# Minibinder substitutions against IalB

The target was invasion associated locus B (IalB) protein from Alphaproteobacteria.

Target sequence: MKNYLTFFIFILILTFATSSYANVEMGKWNFIKEVDYCFIGSAPVETDLPESKQRGITYILVYRINKSKDAIVQIAAGYPYKKDQNVDVTIGNVQFDFYSDDDTAWSNDDNKVIFAMKKGIKLTVKGESSRGTKTTDIYTLKGFTAAYNQLFNDC

Starting minibinder: SLRDALLAIYRGIPKELSFKERMDAFMYLARRVDPEDVAEFVEFLRETGEVTDSESFKMYYRIQRRAAQ

The predicted pose of the binder on its target:
């Protein structure tokens, strides 16, 4: 790496990928402060995947990088998503298409999703794995607004 | 220069496409460029206002994930 800023950002992303999902819990929105970024996250309170089937770590994260004015929403279902298929995210009566990139899903408009999350009570994720397994995961939005305010007040 | 070449690639992608589509096109067109150099270019785009902080992070995330594969 030839630039300390580029090197630092690259290391940050590597560290983030290995530790962030270890701090998510069902039914809660935990706030985690790191040196150069902060995040809030949760795990599903309900899922329709049978207990006999296994999946990787399943979460939703919202994070803020370098005191940016915007936050980023990331979802993982614990499996690689089916290529070229949107992930369906629904909050109340509003549906959002998330695009997938291997095992994560992202929004084209994080601000609209976050606005809906602040007003909603639950968030439903419908995804399909690369192997054809379909899942519906439900997250609580109780406590989301308070945790989101921590991203900007305490980060 | 490499920066000029990457900038020409980036600015040649139609503006009416969504960010996801533009990111996919850019990453494909720059796929043979060293990941460190692509990341430096993404920082340049962020610094000059061509992309937002959120957009640059999504590009960094993809660069890192592909480099790890």
């Amino acid at each position: 790496m030839k630039n300390y800023l580029t090197f630092f950002i690259f290391i940050l992303i590597l560290t983030f990928a290995t530790s962030s999902y270890a701090n998510v819990e069902m039914g809660k929105w935990n706030f985690i402060k790191e040196v150069d970024y902060c995040f809030i996250g949760s795990a599903p309170v309900e899922t329709d995947l049978p207990e006999s089937k296994q999946r990787g770590i399943t979460y939703i994260l919202v994070y803020r990088i370098n005191k940016s004015k915007d936050a980023i929403v990331q979802i993982a279902a614990g499996y690689p998503y089916k290529k070229d298929q949107n992930v369906d995210v629904t909050i109340g009566n509003v549906q959002f298409d998330f695009y997938s990139d291997d095992d994560t899903a992202w929004s084209n408009d994080d601000n609209k999703v976050i606005f809906a999350m602040k007003k909603g009570i639950k968030l439903t994720v419908k995804g399909e794995s690369s192997r054809g397994t379909k899942t519906t995961d439900i997250y609580t939005l109780k406590g989301f607004t308070a945790a989101y305010n921590q991203l900007f007040n305490d980060c | 220069s490499l920066r000029d070449a990457l900038l020409a690639i980036y600015r040649g992608i139609p503006k009416e496409l969504s960010f996801k589509e533009r990111m996919d096109a850019f990453m494909y067109l720059a796929r043979r460029v060293d990941p460190e150099d692509v990341a430096e270019f993404v920082e340049f785009l962020r610094e000059t206002g061509e992309v937002t902080d959120s957009e640059s992070f999504k590009m960094y995330y993809r660069i890192q994930r592909r480099a790890a594969q």

Every structure and binding outcome described here was predicted by computation, and none was measured.

## The target's sheet and N-terminal helix

Step 1 combined K58->R, Y60->M and Y61->A in binder helix 4. K58 had rested against target W106, hydrogen-bonded to the S107 backbone and paired with D110, while Y60 touched target I9 and Y61 touched W106. In simulations, the variant was predicted to bind far less favorably than the starting design, which remained the parent. No reliable binding mode emerged, and no single substitution could be blamed.

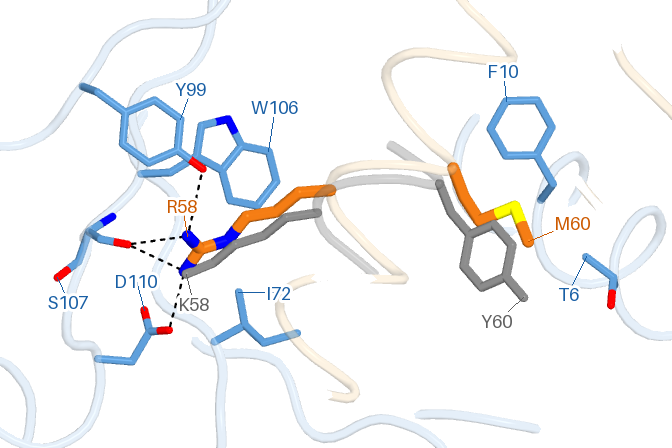
K58->R and Y60->M near target F10, W106 and D110, with old side chains gray, new ones orange and target residues blue. Throughout, dashed lines are the polar contacts of just the one model drawn; the description keeps to bonds found in a majority of the models.

Step 2 made K20->E in helix 2, where the lysine lay against target Y99 and its backbone hydrogen-bonded to N108. The predicted grip was looser than before, so K20 stayed. The variant's placement was uncertain. A negative charge may have suited this aspartate-rich part of the target poorly.

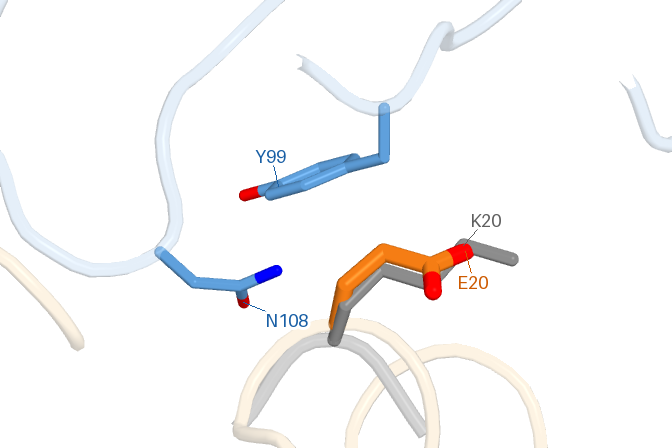
K20->E beside target Y99 and N108.

Step 3 tried M23->F at another helix 2 residue touching target Y99. Per the model, it probably left recognition intact, and the parent was kept. F23 found no consistent partner. Binder Y61 gained target T104, while K20 lost its bond to N108 and E43 left L5.

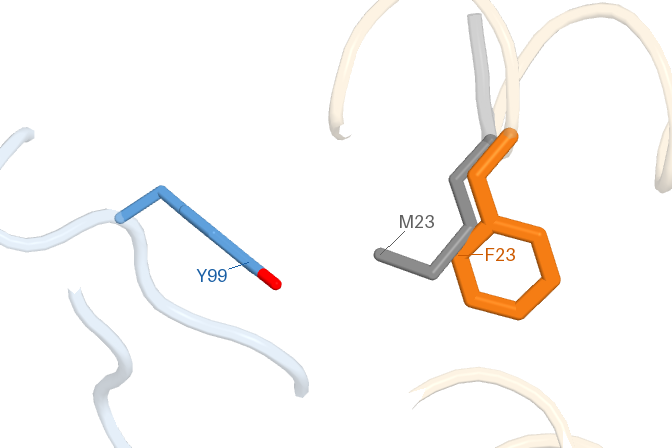
M23->F beside target Y99.

Step 4 introduced A39->D in helix 3, where alanine only grazed target T6. The modelled variant bound much less favorably than the parent and was dropped. It had no dependable position on the target, perhaps because a carboxylate was costly to bury against the largely hydrophobic N-terminal helix.

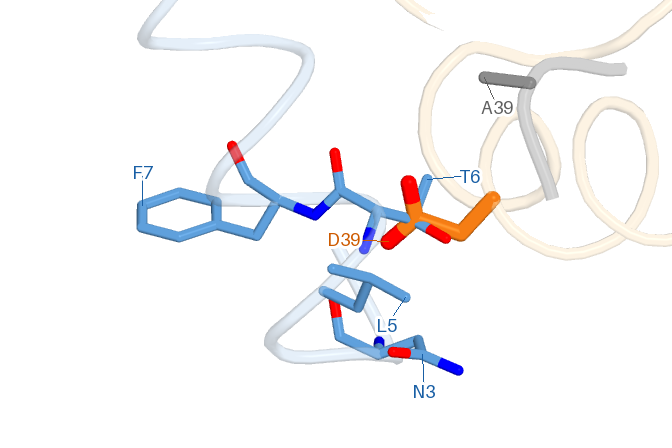
A39->D overlaid on the parent's pose, near target N3, L5, T6 and F7.

Step 5 made Q64->V in helix 4. The glutamine had nestled against F10, I13 and L14 of the target helix. The computed grip was far looser, and Q64 was retained. The complex could not be modelled with confidence. Although hydrophobic, valine is short and branched near the backbone, so it may have lacked the shape to follow this surface.

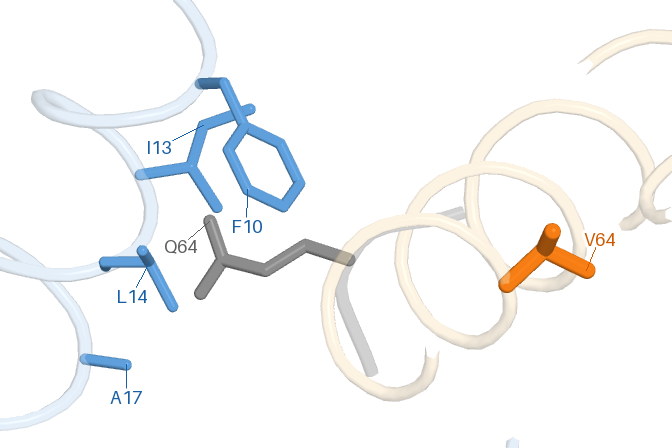
Q64->V overlaid on the parent's pose, facing target F10, I13 and L14.

Step 6 tested Y60->R, replacing the helix 4 ring that touched target I9. Recognition was predicted to be about unchanged, and the parent stood. R60 leaned on target F10 instead. Binder F57 also reached F10, Y61 reached L14, Q64 traded I13 for I11, and E43 left L5. The target helix apparently accepted more than one packing arrangement.

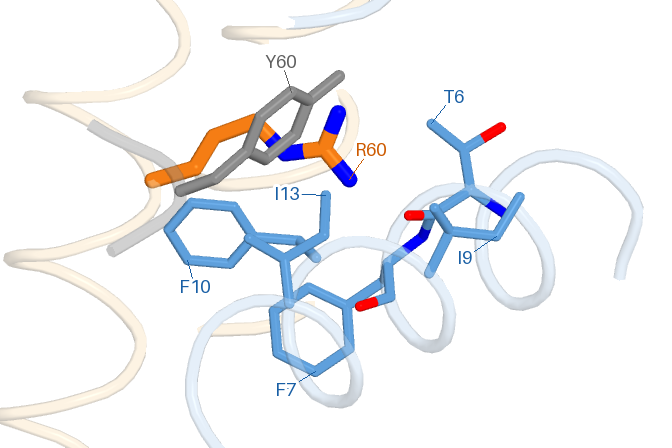
Y60->R near target I9, F10 and I13.

## The acidic loop and neighboring strands

Step 7 made R65->K in helix 4, where arginine formed salt bridges with target loop residues D102 and D103. In simulations, the variant was predicted to bind more favorably, and it became the parent. Lysine preserved those bridges, and binder Y61 gained target Q74 and T104. Meanwhile K20 lost its bond to N108, D53 left S68 and F57 left I13. The slimmer cation may have let helix 4 settle against the sheet while still matching the loop's charge.

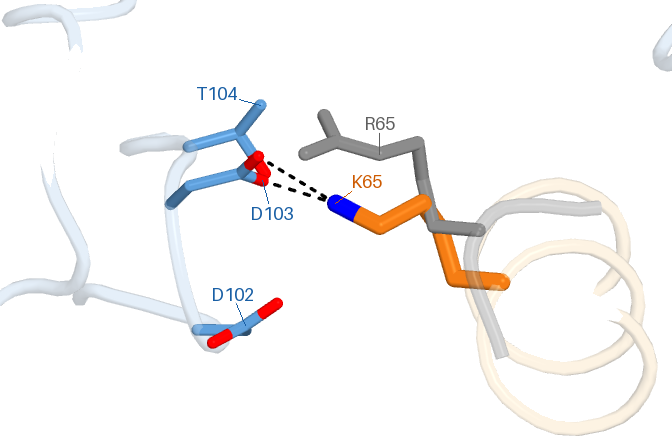
R65->K beside target D102, D103 and T104.

Step 8 combined R32->G in a loop, F41->A in helix 3 and R62->S in helix 4. Only R62 had engaged the target consistently, lying against D101 in a salt bridge. The predicted grip was tighter than before, and all three were carried forward.

S62 hydrogen-bonded to target D101, while G32 and A41 remained out of steady contact. Binder K20 gained a salt bridge to D101 and a hydrogen bond to the S100 backbone, M23 moved from Y99 to D101, and K65 lost D102. Serine may have made room for K20, but its contribution could not be separated from the others.

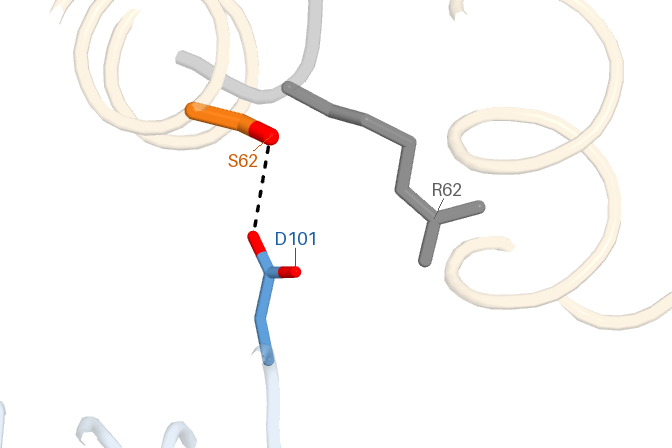
R62->S beside target D101.

Step 9 tried F19->S in helix 2, removing a ring that lay against target Y99. Per the model, it probably impaired recognition severely, so F19 stayed. No convincing complex formed. A small polar side chain presumably could not replace the aromatic packing on that strand.

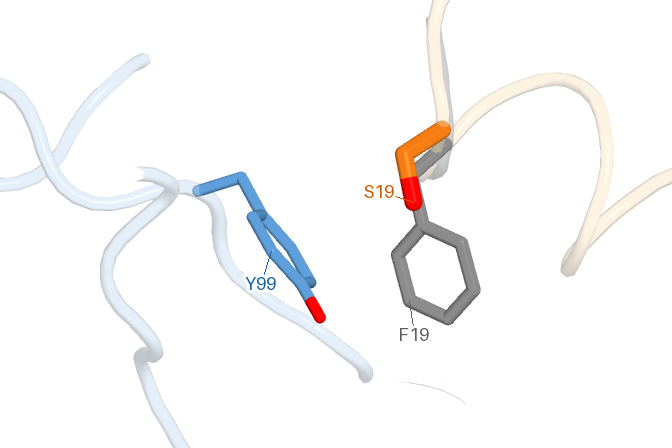
F19->S overlaid on the parent's pose, beside target Y99.

Step 10 made Q64->Y, at the helix 4 residue then touching target I13 and L14. The variant was predicted to bind far less favorably and was discarded. Its placement was unresolved. Together with valine, this suggested that the site preferred glutamine's slender, flexible shape to either a short branch or a bulky ring.

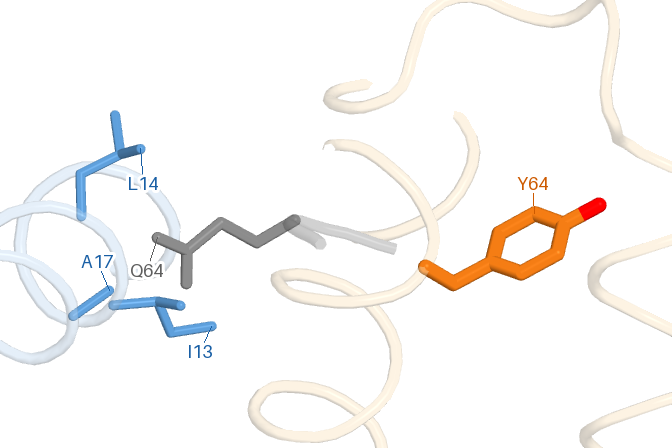
Q64->Y overlaid on the parent's pose, facing target I13, L14 and A17.

Step 11 tested K58->G alone, removing the helix 4 side chain that engaged target W106, the S107 backbone and D110. The expected grip was much looser, and the parent was unchanged. No trustworthy binding mode remained. Glycine offered neither a hydrocarbon stem for the tryptophan nor a charge for the aspartate, and it may also have destabilized the helix.

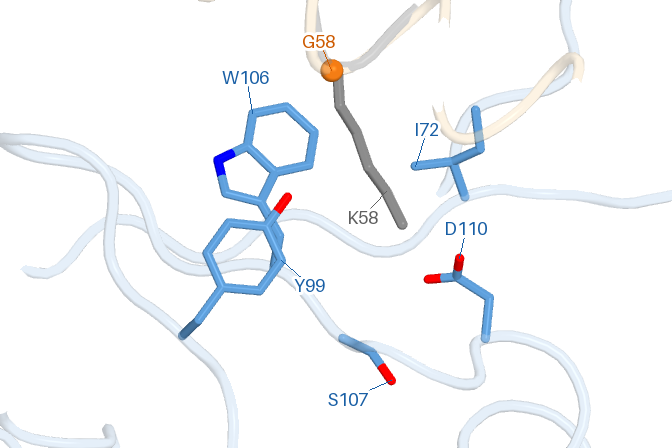
K58->G overlaid on the parent's pose, near target W106, S107 and D110.

## Helix 4 and the surrounding binder surface

Step 12 introduced M27->L at a helix 2 position without consistent target contact. Per the model, it probably enhanced recognition, and the variant became the parent. L27 made no steady contact either, but the binder shifted: Y61 gained target L14, while M23 left D101, E43 left L5 and Y60 left I9. The effect seemed indirect, possibly arising from the binder's own packing.

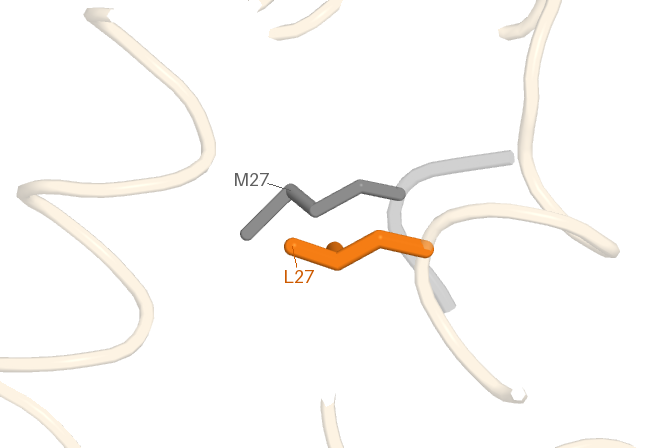
M27->L, with no target residue close enough to draw.

Step 13 combined A5->E in helix 1, Y28->E in helix 2 and Y61->F in helix 4. A5 and Y28 had no regular target partners, whereas Y61 touched target L14, Q74, T104 and W106 and hydrogen-bonded to Q74. In simulations, the variant was predicted to bind about as favorably as the parent and was not adopted. F61 kept the sheet packing, exchanged L14 for I13 and lacked the hydrogen bond. Neither glutamate engaged the target.

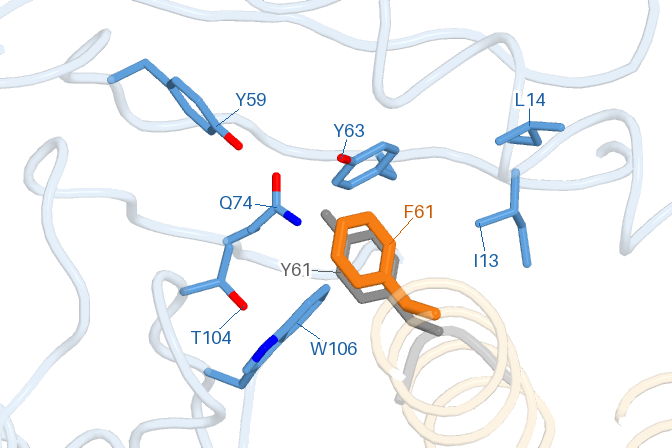
Y61->F among target I13, L14, Q74, T104 and W106.

Step 14 made R66->M, replacing a helix 4 arginine paired with target D101. The predicted grip was far looser, so R66 stayed. M66 had no stable partner, and the binder moved: F57 picked up target I13, Y60 touched I9, Q64 touched F10 and Y61 lost L14. The added hydrophobic contacts apparently could not make up for the salt bridge.

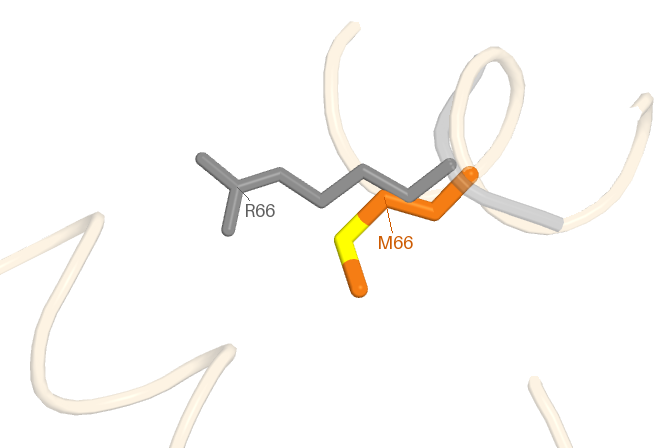
R66->M with the parent overlaid on the new pose and no target residue close enough to draw.

Step 15 joined V38->I in helix 3 with Y60->I and Y61->F. V38 had no steady target contact, Y60 touched target F10, and Y61 spanned L14, Q74, T104 and W106. The model indicated that recognition was probably impaired, and the set was dropped. I38 stayed out of contact, I60 touched I9 and I13, and F61 touched only I13 and W106. Losing Q74 and T104 may have mattered, though the substitutions were not separated here.

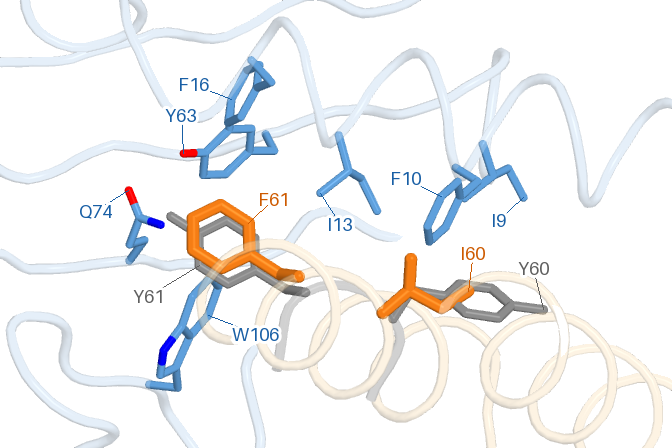
Y60->I and Y61->F near target I9, I13, Q74 and W106.

Step 16 isolated Y61->F, removing the hydroxyl from the ring that lay across target L14, T104 and W106 and hydrogen-bonded to Q74. The modelled variant bound less favorably, and tyrosine was retained. F61 still packed against Q74, T104 and W106 but swapped L14 for F16. The hydrogen bond probably helped, although step 13 suggested that changes elsewhere could offset its loss.

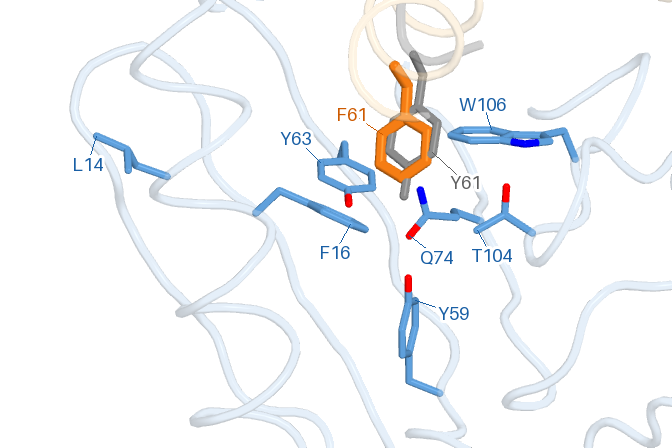
Y61->F among target L14, F16, Q74, T104 and W106.

Step 17 isolated Y60->I at the residue touching target F10. The computed grip was no tighter or looser than before, and the parent stood. I60 touched target I9, and the binder shifted so that Y61 lost L14, Q74 and T104. The contacts did not explain why those losses had so little predicted cost.

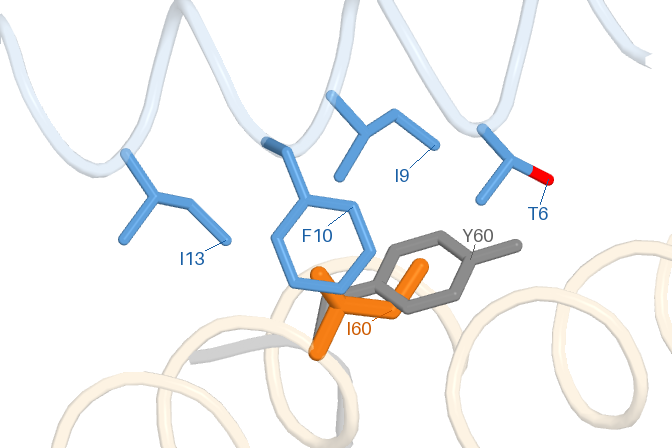
Y60->I near target I9, F10 and I13.

Step 18 combined S54->W, Y61->M and S62->N in helix 4. S54 had touched target I72, Y61 had linked L14 with Q74, T104 and W106, and S62 had hydrogen-bonded to D101. Per the model, the set probably damaged recognition badly, and it was discarded. No credible arrangement emerged. Crowding by tryptophan or loss of the tyrosine ring was plausible, but neither was isolated.

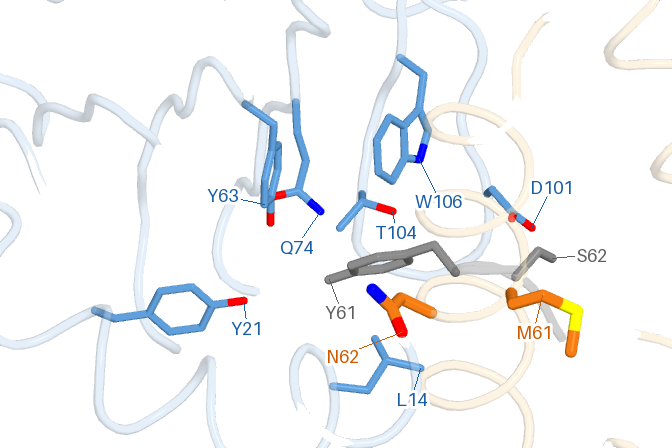
Y61->M and S62->N overlaid on the parent's pose, near target Q74, D101, T104 and W106.

Step 19 made D24->V in helix 2, where the aspartate sat near the like charge of target D101. In simulations, the variant was predicted to bind far less favorably, so D24 remained. Its position on the target was uncertain. The contacts did not account for this, since removing a repulsion would be expected to help. Aspartate may have supported the binder's own structure, or valine may have suited the helix poorly.

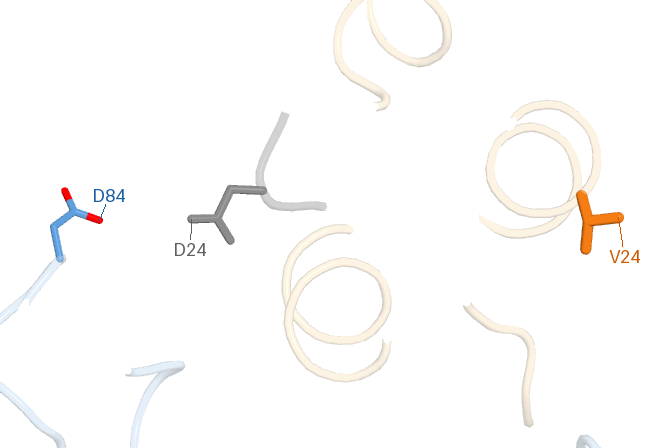
D24->V overlaid on the parent's pose, with target D84 shown.

## The resulting complex

The best design came from step 12 and carried M27->L, R32->G, F41->A, R62->S and R65->K. It was predicted to bind far more favorably than the starting design, with a confidently modelled interface.

Final minibinder: SLRDALLAIYRGIPKELSFKERMDAFLYLARGVDPEDVAEAVEFLRETGEVTDSESFKMYYSIQKRAAQ

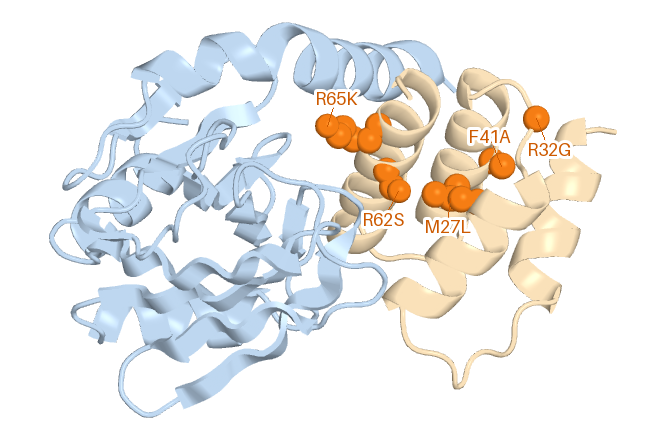
The whole final complex, with the target pale blue, the binder pale orange and side chains differing from the start shown as orange spheres.

## What the predictions favored against IalB

On the target's sheet, the predictions favored aromatic binder residues: F19 against Y99, and Y61 across Q74, T104 and W106, preferably with its hydroxyl. Binder F57 covered target Y63, I65, I72 and W106 but was never varied. K58 supplied both a long stem for target W106 and a positive charge for D110.

Around target D101 to D103, the models favored cations and hydrogen-bond donors. Binder K20, S62 and R66 converged on D101, Q69 bonded to D102, and K65 paired with D103, with lysine preferred to arginine at that position.

Against the target's N-terminal helix, fit appeared to matter more than added hydrophobicity. Binder Q64 suited I11 and L14, small uncharged A39 sat against F7, and position 60 tolerated tyrosine, arginine or isoleucine. Away from direct contact, leucine was favored over methionine at binder position 27.

The predictions argued against acids at binder positions 20 and 39, stripping down F19 or K58, neutralizing R66, and placing valine or tyrosine at 64. They also disfavored valine in place of D24, even though that aspartate looked like a charge mismatch.